Reading a minibinder interface through its mutations

The target is a nucleoside triphosphate pyrophosphatase from Alphaproteobacteria.

Target sequence: MISDHFDDIPLPPQLGWMHDQPLLLASASQTRMAMLIDAGLPLVVSPSDLDESVIKRRVREDGGRAAQAAEELAFEKTAMVSRAYPGQITVGADQILVLSDDNGGEAEIWFDKPENRGQAHKHLAQFSGKTHELITATAVCVDGARRWSSTRTSKLTMRLLSDAYIRAYLDTLGEEALWSVGCYQLEGLGAQLFDSVEGDFFTILGMDLTGLLAHFREQQALLT

Starting binder sequence: MKGFTEEEREALLRILNRARDAAAAKGDGELASAFSELISKVADDSDLSDRDKILMYAISYFNLAREYFDDPEEFEELKEELKELVESWLER

Predicted structure:
């Protein structure tokens, strides 16, 4: 449990947030943090201690799809944090990169962040010339109860990548290639990898931000 | 447009550098890199478009660094210093 990371430090005013307490983010993701801060929300980060591998393994062994795993992970992380801070609106998200196998799309190959440069190279070689999907689930919880959720699928088509290009790309990024599933940041050097991108920009970066903000307006948590 | 005073900048940089070092010592290179980027923004004399966002990032990254401090009293001391800095900023 994230037992004591919520601070009593006053937060600078932002824009339009209607509650006395800030929004909680149940994530250590710097990209998700930046999206919320830059959107003008007063934010406190409080990552969950949830063991995500347990949930992914169970869903996969039960024959579940990546969307189910992403949804469960987003909810469980968010609910866990929201129980530690009664009454406070908590948001969390999860994203799984998926390739369909070549035989018609019922089997899904799920990818985690690469553990090292060698694995990053193998992942990029597997994505080269193919369309992968990013399944992004976003959840809002209060007191452990789901108040809103969203699941989106984005489709990203990588161009053919030569082995020489993959090596140069990884040499340039260094350890940063290991920090994101797929070995890329779309908003950075990762832009060079793609022939096309279908999906909302914020959702691809890791969270359904526009859906989230609409939910907050509907609930009068954000000024309309 | 109000910027950080020299005292505010110095205090913030000291807090951020110590938290960066704590994260780096425990092998969290991603957080250490995030601190380094923020440190550069605080140290730059150029006018920033939103000082409030810098403080939001500082508070958020500092919160993430809690688990990397071997001495929890040191973390709490730095937290109180950050709190006082933010309170002073908001009152101006």
């Amino acid at each position: 449990m994230i037992s004591d990371h919520f601070d009593d430090i006053p937060l600078p005013p932002q824009l339009g947030w209607m509650h006395d307490q800030p929004l909680l983010l149940a994530s250590a993701s710097q990209t998700r943090m930046a999206m919320l801060i830059d959107a003008g929300l007063p934010l406190v980060v409080s990552p969950s201690d949830l063991d995500e591998s347990v949930i992914k393994r169970r869903v996969r062994e039960d024959g579940g799809r990546a969307a189910q795993a992403a949804e469960e992970l987003a909810f469980e992380k968010t609910a866990m944090v929201s129980r530690a801070y009664p009454g406070q609106i908590t948001v969390g998200a999860d994203q799984i990169l998926v390739l369909s196998d070549d035989n018609g799309g019922e089997a899904e190959i799920w990818f985690d962040k690469p553990e090292n440069r060698g694995q990053a190279h193998k992942h990029l070689a597997q994505f080269s010339g193919k369309t992968h999907e990013l399944i992004t689930a976003t959840a809002v919880c209060v007191d452990g109860a789901r108040r809103w959720s969203s699941t989106r699928t984005s489709k990203l088509t990588m161009r053919l990548l030569s082995d020489a290009y993959i090596r140069a790309y990884l040499d340039t990024l260094g350890e940063e290639a290991l920090w994101s599933v797929g070995c890329y940041q779309l908003e950075g050097l990762g832009a060079q990898l793609f022939d096309s991108v279908e999906g909302d920009f914020f959702t691809i970066l890791g969270m359904d931000l526009t859906g989230l903000l609409a939910h907050f307006r509907e609930q009068q948590a954000l000024l309309t | 447009m109000k910027g950080f005073t020299e005292e505010e900048r110095e205090a913030l940089l000291r807090i951020l550098n110590r938290a960066r070092d704590a994260a780096a010592a425990k092998g969290d290179g991603e957080l250490a890199s995030a601190f380094s980027e923020l440190i550069s923004k605080v140290a730059d004399d150029s006018d920033l478009s939103d000082r409030d966002k810098i403080l939001m990032y500082a508070i958020s990254y500092f919160n993430l660094a809690r688990e990397y401090f071997d001495d929890p009293e040191e973390f709490e001391e730095l937290k109180e210093e950050l709190k006082e800095l933010v309170e002073s900023w908001l009152e101006r």

All structures and outcomes described here are computed predictions, and none comes from an experiment.

What does M56E+K79Y+V86W do to the starting binder? Its M56, in helix 3, lies against target L11, P12, I37, P42 and L43. In helix 4, K79 touches target I9, and V86 touches target I9 and P10.

Result: The variant ranks far lower, and the model cannot place it reliably. A charge in a hydrophobic patch is a plausible cause, as is crowding by the new aromatic rings.

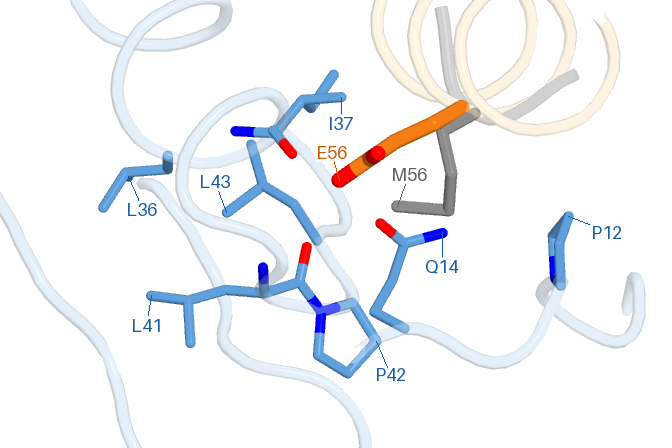
M56E, overlaid on the starting pose near target P12, I37 and L43, with the old side chain gray, the new one orange and target residues blue. Each close-up shows one of several predicted models, with close polar atoms joined by dashes; a bond that most other predictions lack is treated as absent in the text.

How does L64I+R66A+K79R compare with the start? In helix 3, L64 meets target A28, M33, V45 and P47, and R66 hydrogen-bonds to target H5. K79 rests on target I9.

Result: The ranking is essentially unchanged, so the start remains the current lead. I64 keeps target A28 and V45, A66 loses contact, and R79 reaches target H5 and F6 while forming a salt bridge with D8. Gains and losses may cancel.

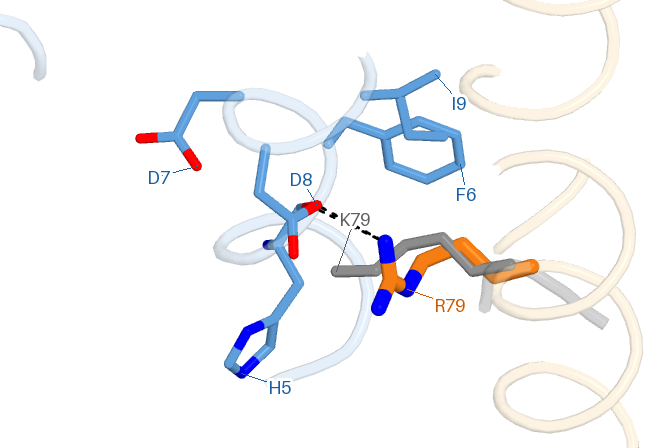
K79R beside target H5, F6 and D8.

What follows from L55P+K79E+L90K? L55 in helix 3 touches target P12, K79 touches target I9, and L90 in helix 4 covers target P10 and P12.

Result: Binding is predicted to be weaker. P55 loses contact, while E79 and K90 only graze the target. Proline may distort the helix, and glutamate probably fits poorly near the target's acidic D8.

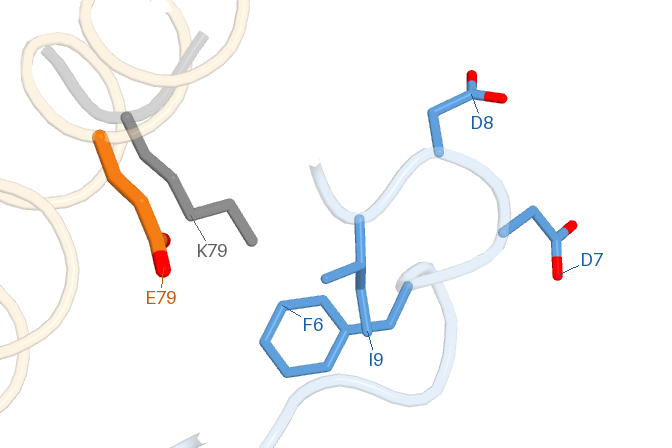
K79E near target F6, D7 and D8.

What about L31M+L55K+M56K? L31 in helix 2 brushes target Q30, L55 rests on target P12, and M56 fills the patch around target L11, I37 and L43.

Result: This variant ranks much lower, with no dependable binding pose. Both charges tried at position 56 accompany a large drop, suggesting that the site resists charge, though neither mutation was made alone.

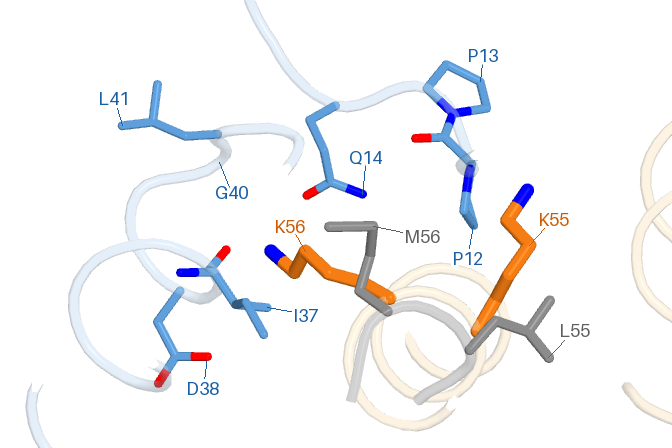
M56K and L55K, overlaid on the starting pose near target P12, Q14 and I37.

Where does A34S+K53V+Y57K land? The binder's A34, in helix 2, grazes target Q30. In helix 3, K53 lies against target I37 and D38, while Y57 contacts target A34 and I37 and hydrogen-bonds to D38.

Result: The variant is predicted to bind more tightly and becomes the current lead. K57 retains the packing and forms a salt bridge with target D38, while S34 and V53 make only light contact. Lysine probably suits this spot because its carbon chain covers nonpolar surface while its tip meets the acid.

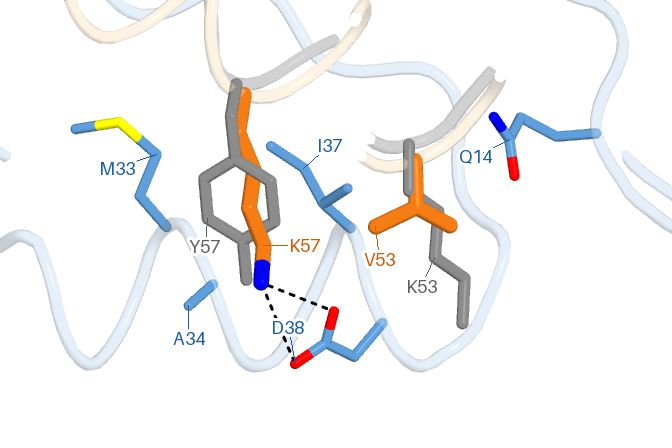
Y57K and K53V beside target A34, I37 and D38.

What happens when M56Q+N63V+K79R is added? M56 occupies its hydrophobic patch. N63 in helix 3 touches target F6 and V45 and hydrogen-bonds to the V45 backbone. K79 now contacts target F6 and pairs with D8.

Result: It ranks higher, and all three mutations join the current lead. Q56 lies against target P12, Q14 and I37 and hydrogen-bonds to the L43 backbone. V63 keeps target F6, R79 keeps the lysine's partners, and S34 gains a hydrogen bond to target Q30. Glutamine may fit by offering a polar tip without a charge, although its share of the gain is unknown.

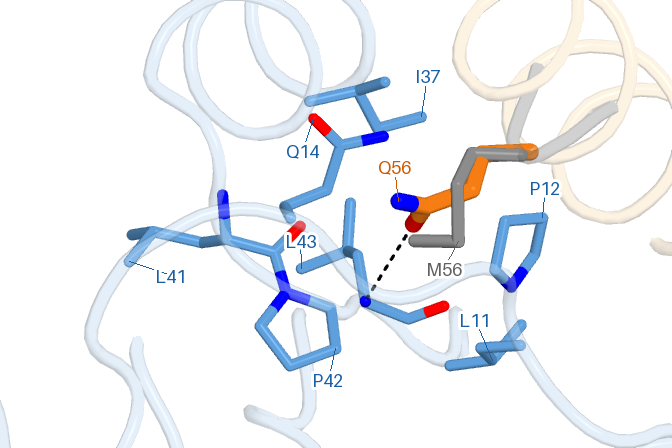
M56Q among target P12, Q14, I37 and L43.

How does the current lead respond to V63Q+L64Q+L90N? V63 touches target F6, L64 meets target A28, Q30 and M33, and L90 covers target P10 and P12.

Result: Predicted binding weakens. Q63 hydrogen-bonds to the target's V45 backbone, Q64 to its Q30 and N90 to its L11 backbone. These bonds apparently do not repay the lost packing on target A28, P10 and P12.

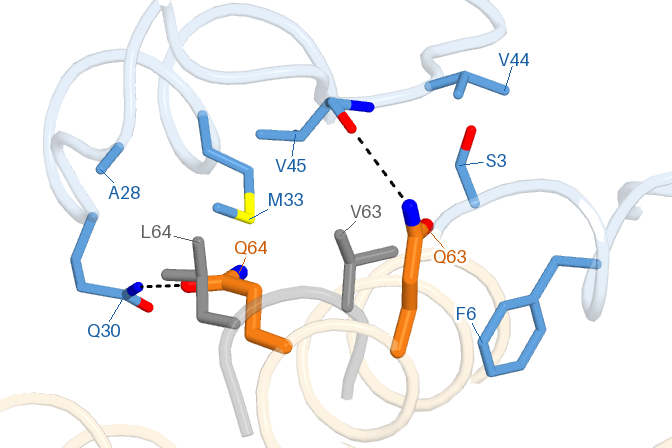
V63Q and L64Q near target F6, Q30, M33 and V45.

And N17E+L64Q+L90N? N17 in helix 1 has no lasting target contact, and the leucines again start out against target A28, Q30 and M33, and P10 and P12.

Result: The ranking falls sharply. Q64 and N90 repeat their trade of packing for hydrogen bonds, and E17 stays off the target. The contacts do not clearly explain the larger drop.

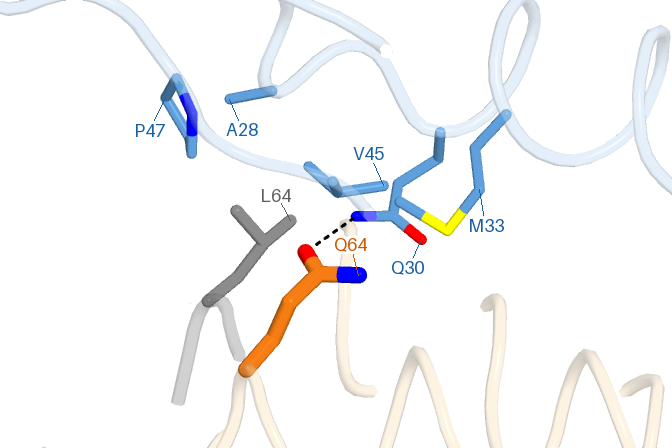
L64Q beside target A28, Q30 and M33.

What is the effect of K57R+K83Q+E87P? K57 lies on target A34 and I37 and pairs with D38. In helix 4, K83 touches target I9 and pairs with D8, and E87 touches target P10.

Result: The variant is predicted to bind far more weakly. R57 preserves the lysine's contacts, but Q83 trades its salt bridge for a hydrogen bond to the target's D8 backbone, and P87 loses contact. Proline disrupting helix 4 is a likely contributor.

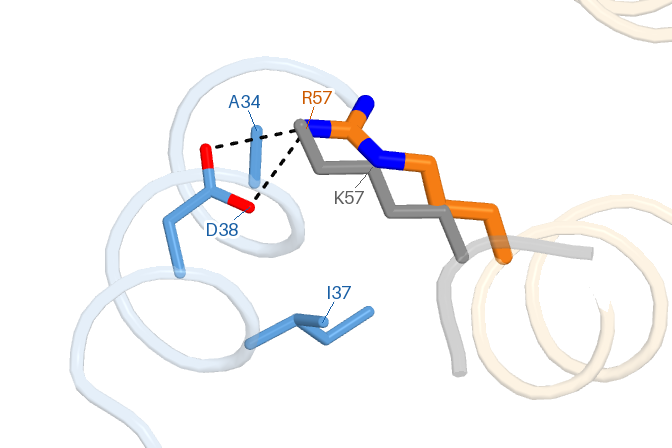
K57R beside target A34, I37 and D38.

How does Q56N+F75Y+R79K fare? Q56 contacts target P12, Q14, I37 and the L43 backbone. F75 in helix 4 and R79 both touch target F6, and R79 pairs with target D8.

Result: It ranks lower. N56 keeps the backbone hydrogen bond but misses target P12, and K79 still pairs with target D8. Y75, K79 and the binder's F62 all leave target F6, so reduced nonpolar packing may be responsible.

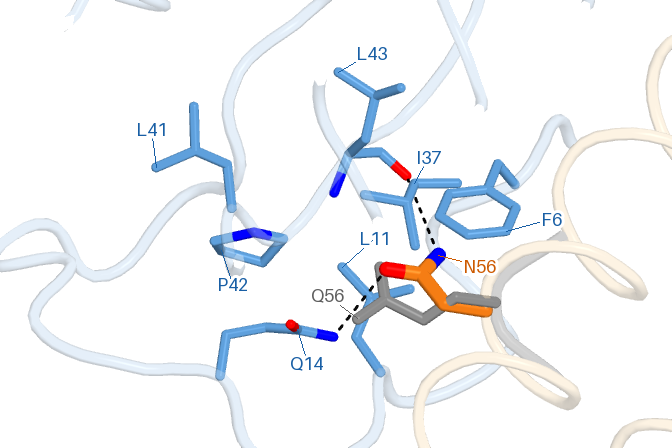
Q56N near target Q14, I37 and L43.

What comes of G29D+V53F+E76D? G29 in helix 2 skims target E175 and W179, V53 skims target Q14, I37 and D38, and E76 in helix 4 has no stable partner on the target.

Result: Weaker binding is predicted. F53 settles against target I37 and D76 remains free, but D29 puts a negative charge near target E175. That repulsion could outweigh the added packing.

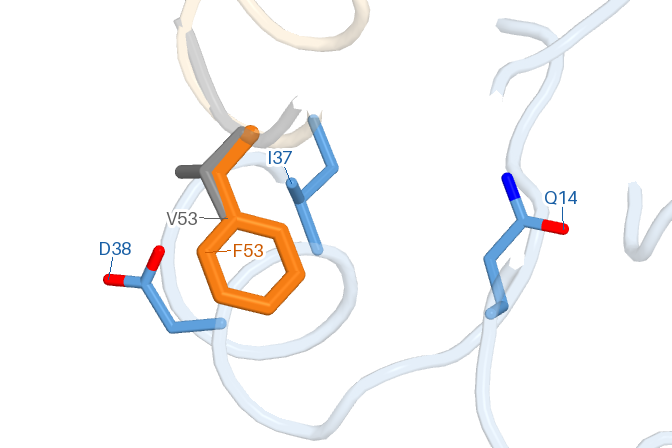
V53F beside target Q14, I37 and D38.

Where does F75V+R79I+V86M rank? F75 and R79 touch target F6, R79 also pairs with target D8, and V86 rests on target I9 and P10.

Result: It is about level with the current lead, which stays. V75 loses contact, I79 touches target H5 and F6, and M86 spreads across target I9 through P12. Neither position 79 nor K83 now forms a salt bridge with target D8, so broader packing may be compensating.

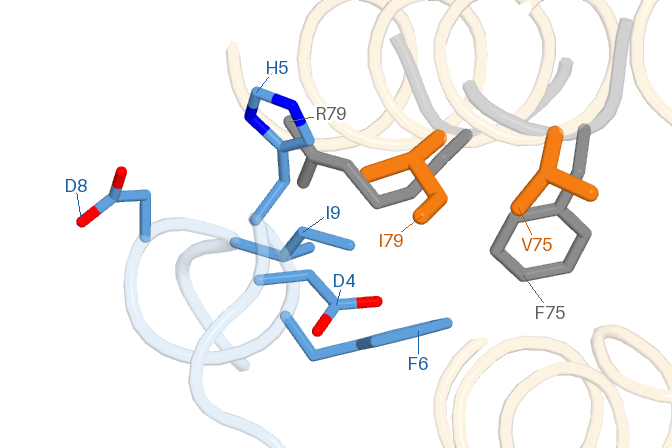
R79I and F75V near target H5, F6 and D8.

What does S34Q+V53Q+E87Q bring? S34 hydrogen-bonds to target Q30, V53 lightly touches target Q14, I37 and D38, and E87 lies against target P10.

Result: The variant ranks far lower. Q34 touches target Q30 without the hydrogen bond, Q53 hydrogen-bonds to the target's I37 backbone, and Q87 keeps target P10. These modest shifts leave the size of the loss unexplained.

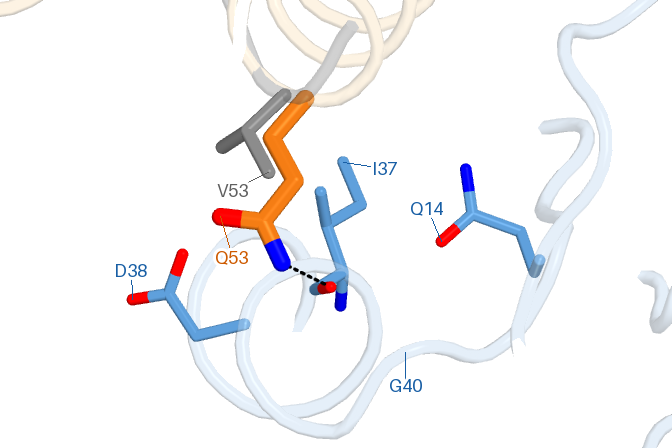
V53Q near target I37 and D38.

How about V53I+L64Q+R79K? V53 brushes the area around target I37, L64 meets target A28, Q30 and M33, and R79 engages target F6 and D8.

Result: This combination is predicted to bind more weakly. I53 still makes little contact, K79 shifts to target D7 and I9, and Q64 again gains a hydrogen bond to target Q30 while losing A28. Every variant carrying L64Q has ranked lower, which suggests that this position prefers a hydrophobic side chain.

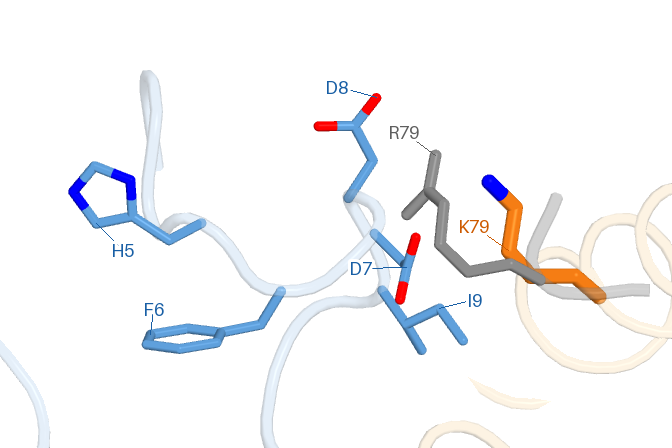
R79K beside target D7, D8 and I9.

What changes with S34T+Y61W+L64V? All three original residues contact target Q30, with S34 forming a hydrogen bond. Y61 in helix 3 also touches target M33, and L64 touches target A28 and M33.

Result: The ranking drops. W61 keeps the tyrosine's partners, but T34 loses the hydrogen bond and V64 no longer reaches target Q30. The fit here may depend on shape as well as chemical class.

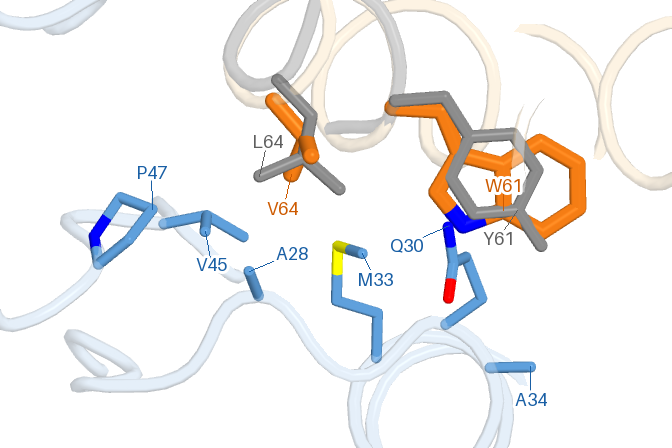
L64V and Y61W near target A28, Q30 and M33.

How does F62Y+E76N+K83Y compare? F62 in helix 3 lies against target F6, E76 is clear of the target, and K83 touches target I9 and pairs with D8.

Result: Predicted binding is weaker. Y62 leaves target F6, N76 makes no stable contact, and Y83 keeps only target I9. R79 also loses its salt bridge to target D8. With no broader packing in return, these losses probably add up.

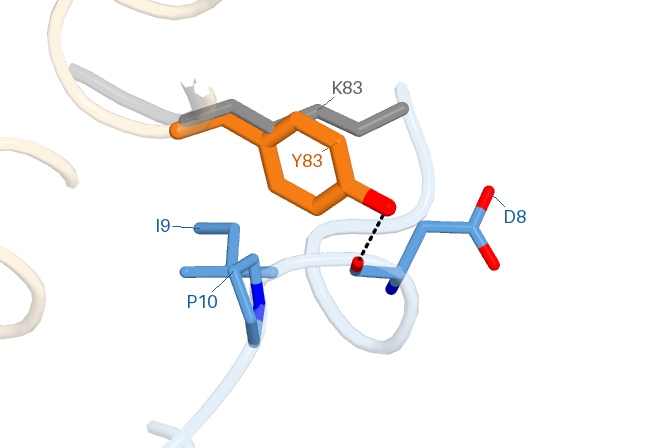
K83Y beside target D8, I9 and P10.

What does D52N+R66N+F75M do? D52 in helix 3 touches target P12, R66 grazes target I2, and F75 rests on target F6.

Result: The ranking hardly moves, and the current lead is retained. N52 keeps target P12, and N66 picks up target F6 as M75 lets go of it. One contact may substitute for the other.

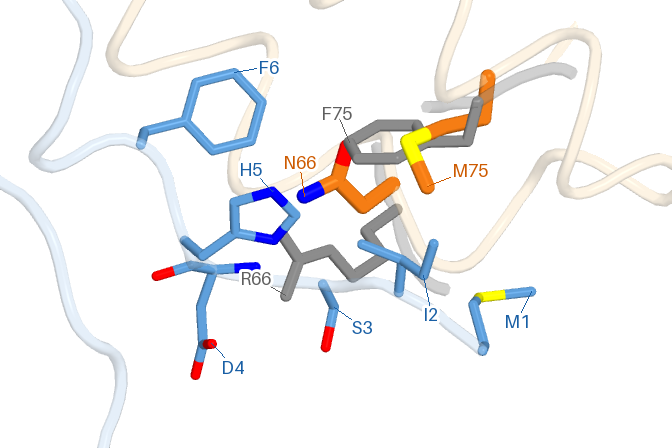
R66N and F75M near target I2 and F6.

What happens with L31H+F62W+E76I? L31 now lies against target Q30, F62 touches target F6, and E76 has no regular target contact.

Result: The variant ranks lower. H31 adds a hydrogen bond to target Q30 and I76 reaches target I2, but W62 only grazes target F6, and L64 loses target Q30. Both replacements of F62 loosen its contact with target F6, hinting that phenylalanine fits best there.

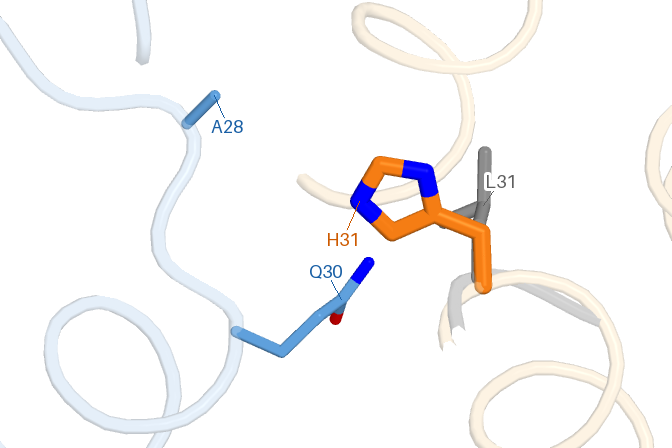
L31H beside target A28 and Q30.

The best design overall carries A34S+K53V+M56Q+Y57K+N63V+K79R. It ranks far higher than the start, and its interface is modelled with confidence.

Final binder sequence: MKGFTEEEREALLRILNRARDAAAAKGDGELASSFSELISKVADDSDLSDRDVILQKAISYFVLAREYFDDPEEFEELREELKELVESWLER

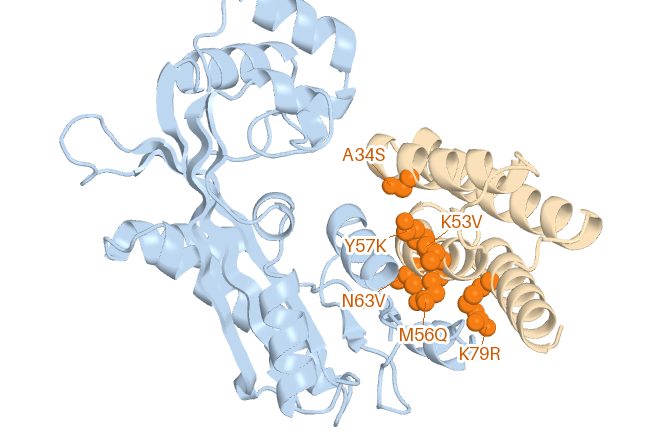
The final complex, with the target pale blue, the binder pale orange and side chains that differ from the start as orange spheres.

What does this target want from a binder? Mutations came in groups, so each preference is an inference. Along helix 3, the predictions favor an uncharged residue at 56 long enough to reach target P12, with glutamine also bonding to the target's L43 backbone. They favor lysine at 57 against target I37 and D38, and leucine at 64 against target A28 and M33, beside the binder's Y61. In helix 2, serine at 34 suits target Q30, while E30 and S33 rest on target W179.

Along the target's N-terminal stretch, the predictions favor nonpolar cover: binder F62 and V63 on target F6, and binder I59, V86 and L90 over target I9, P10 and P12. Basic residues at 79 and 83 suit target D8, though extra packing may replace those salt bridges. The predictions argue against charge at 56, proline in the contacting helices, acids near target D8 or E175, and trading the leucines at 64 and 90 for polar residues, even when new hydrogen bonds appear.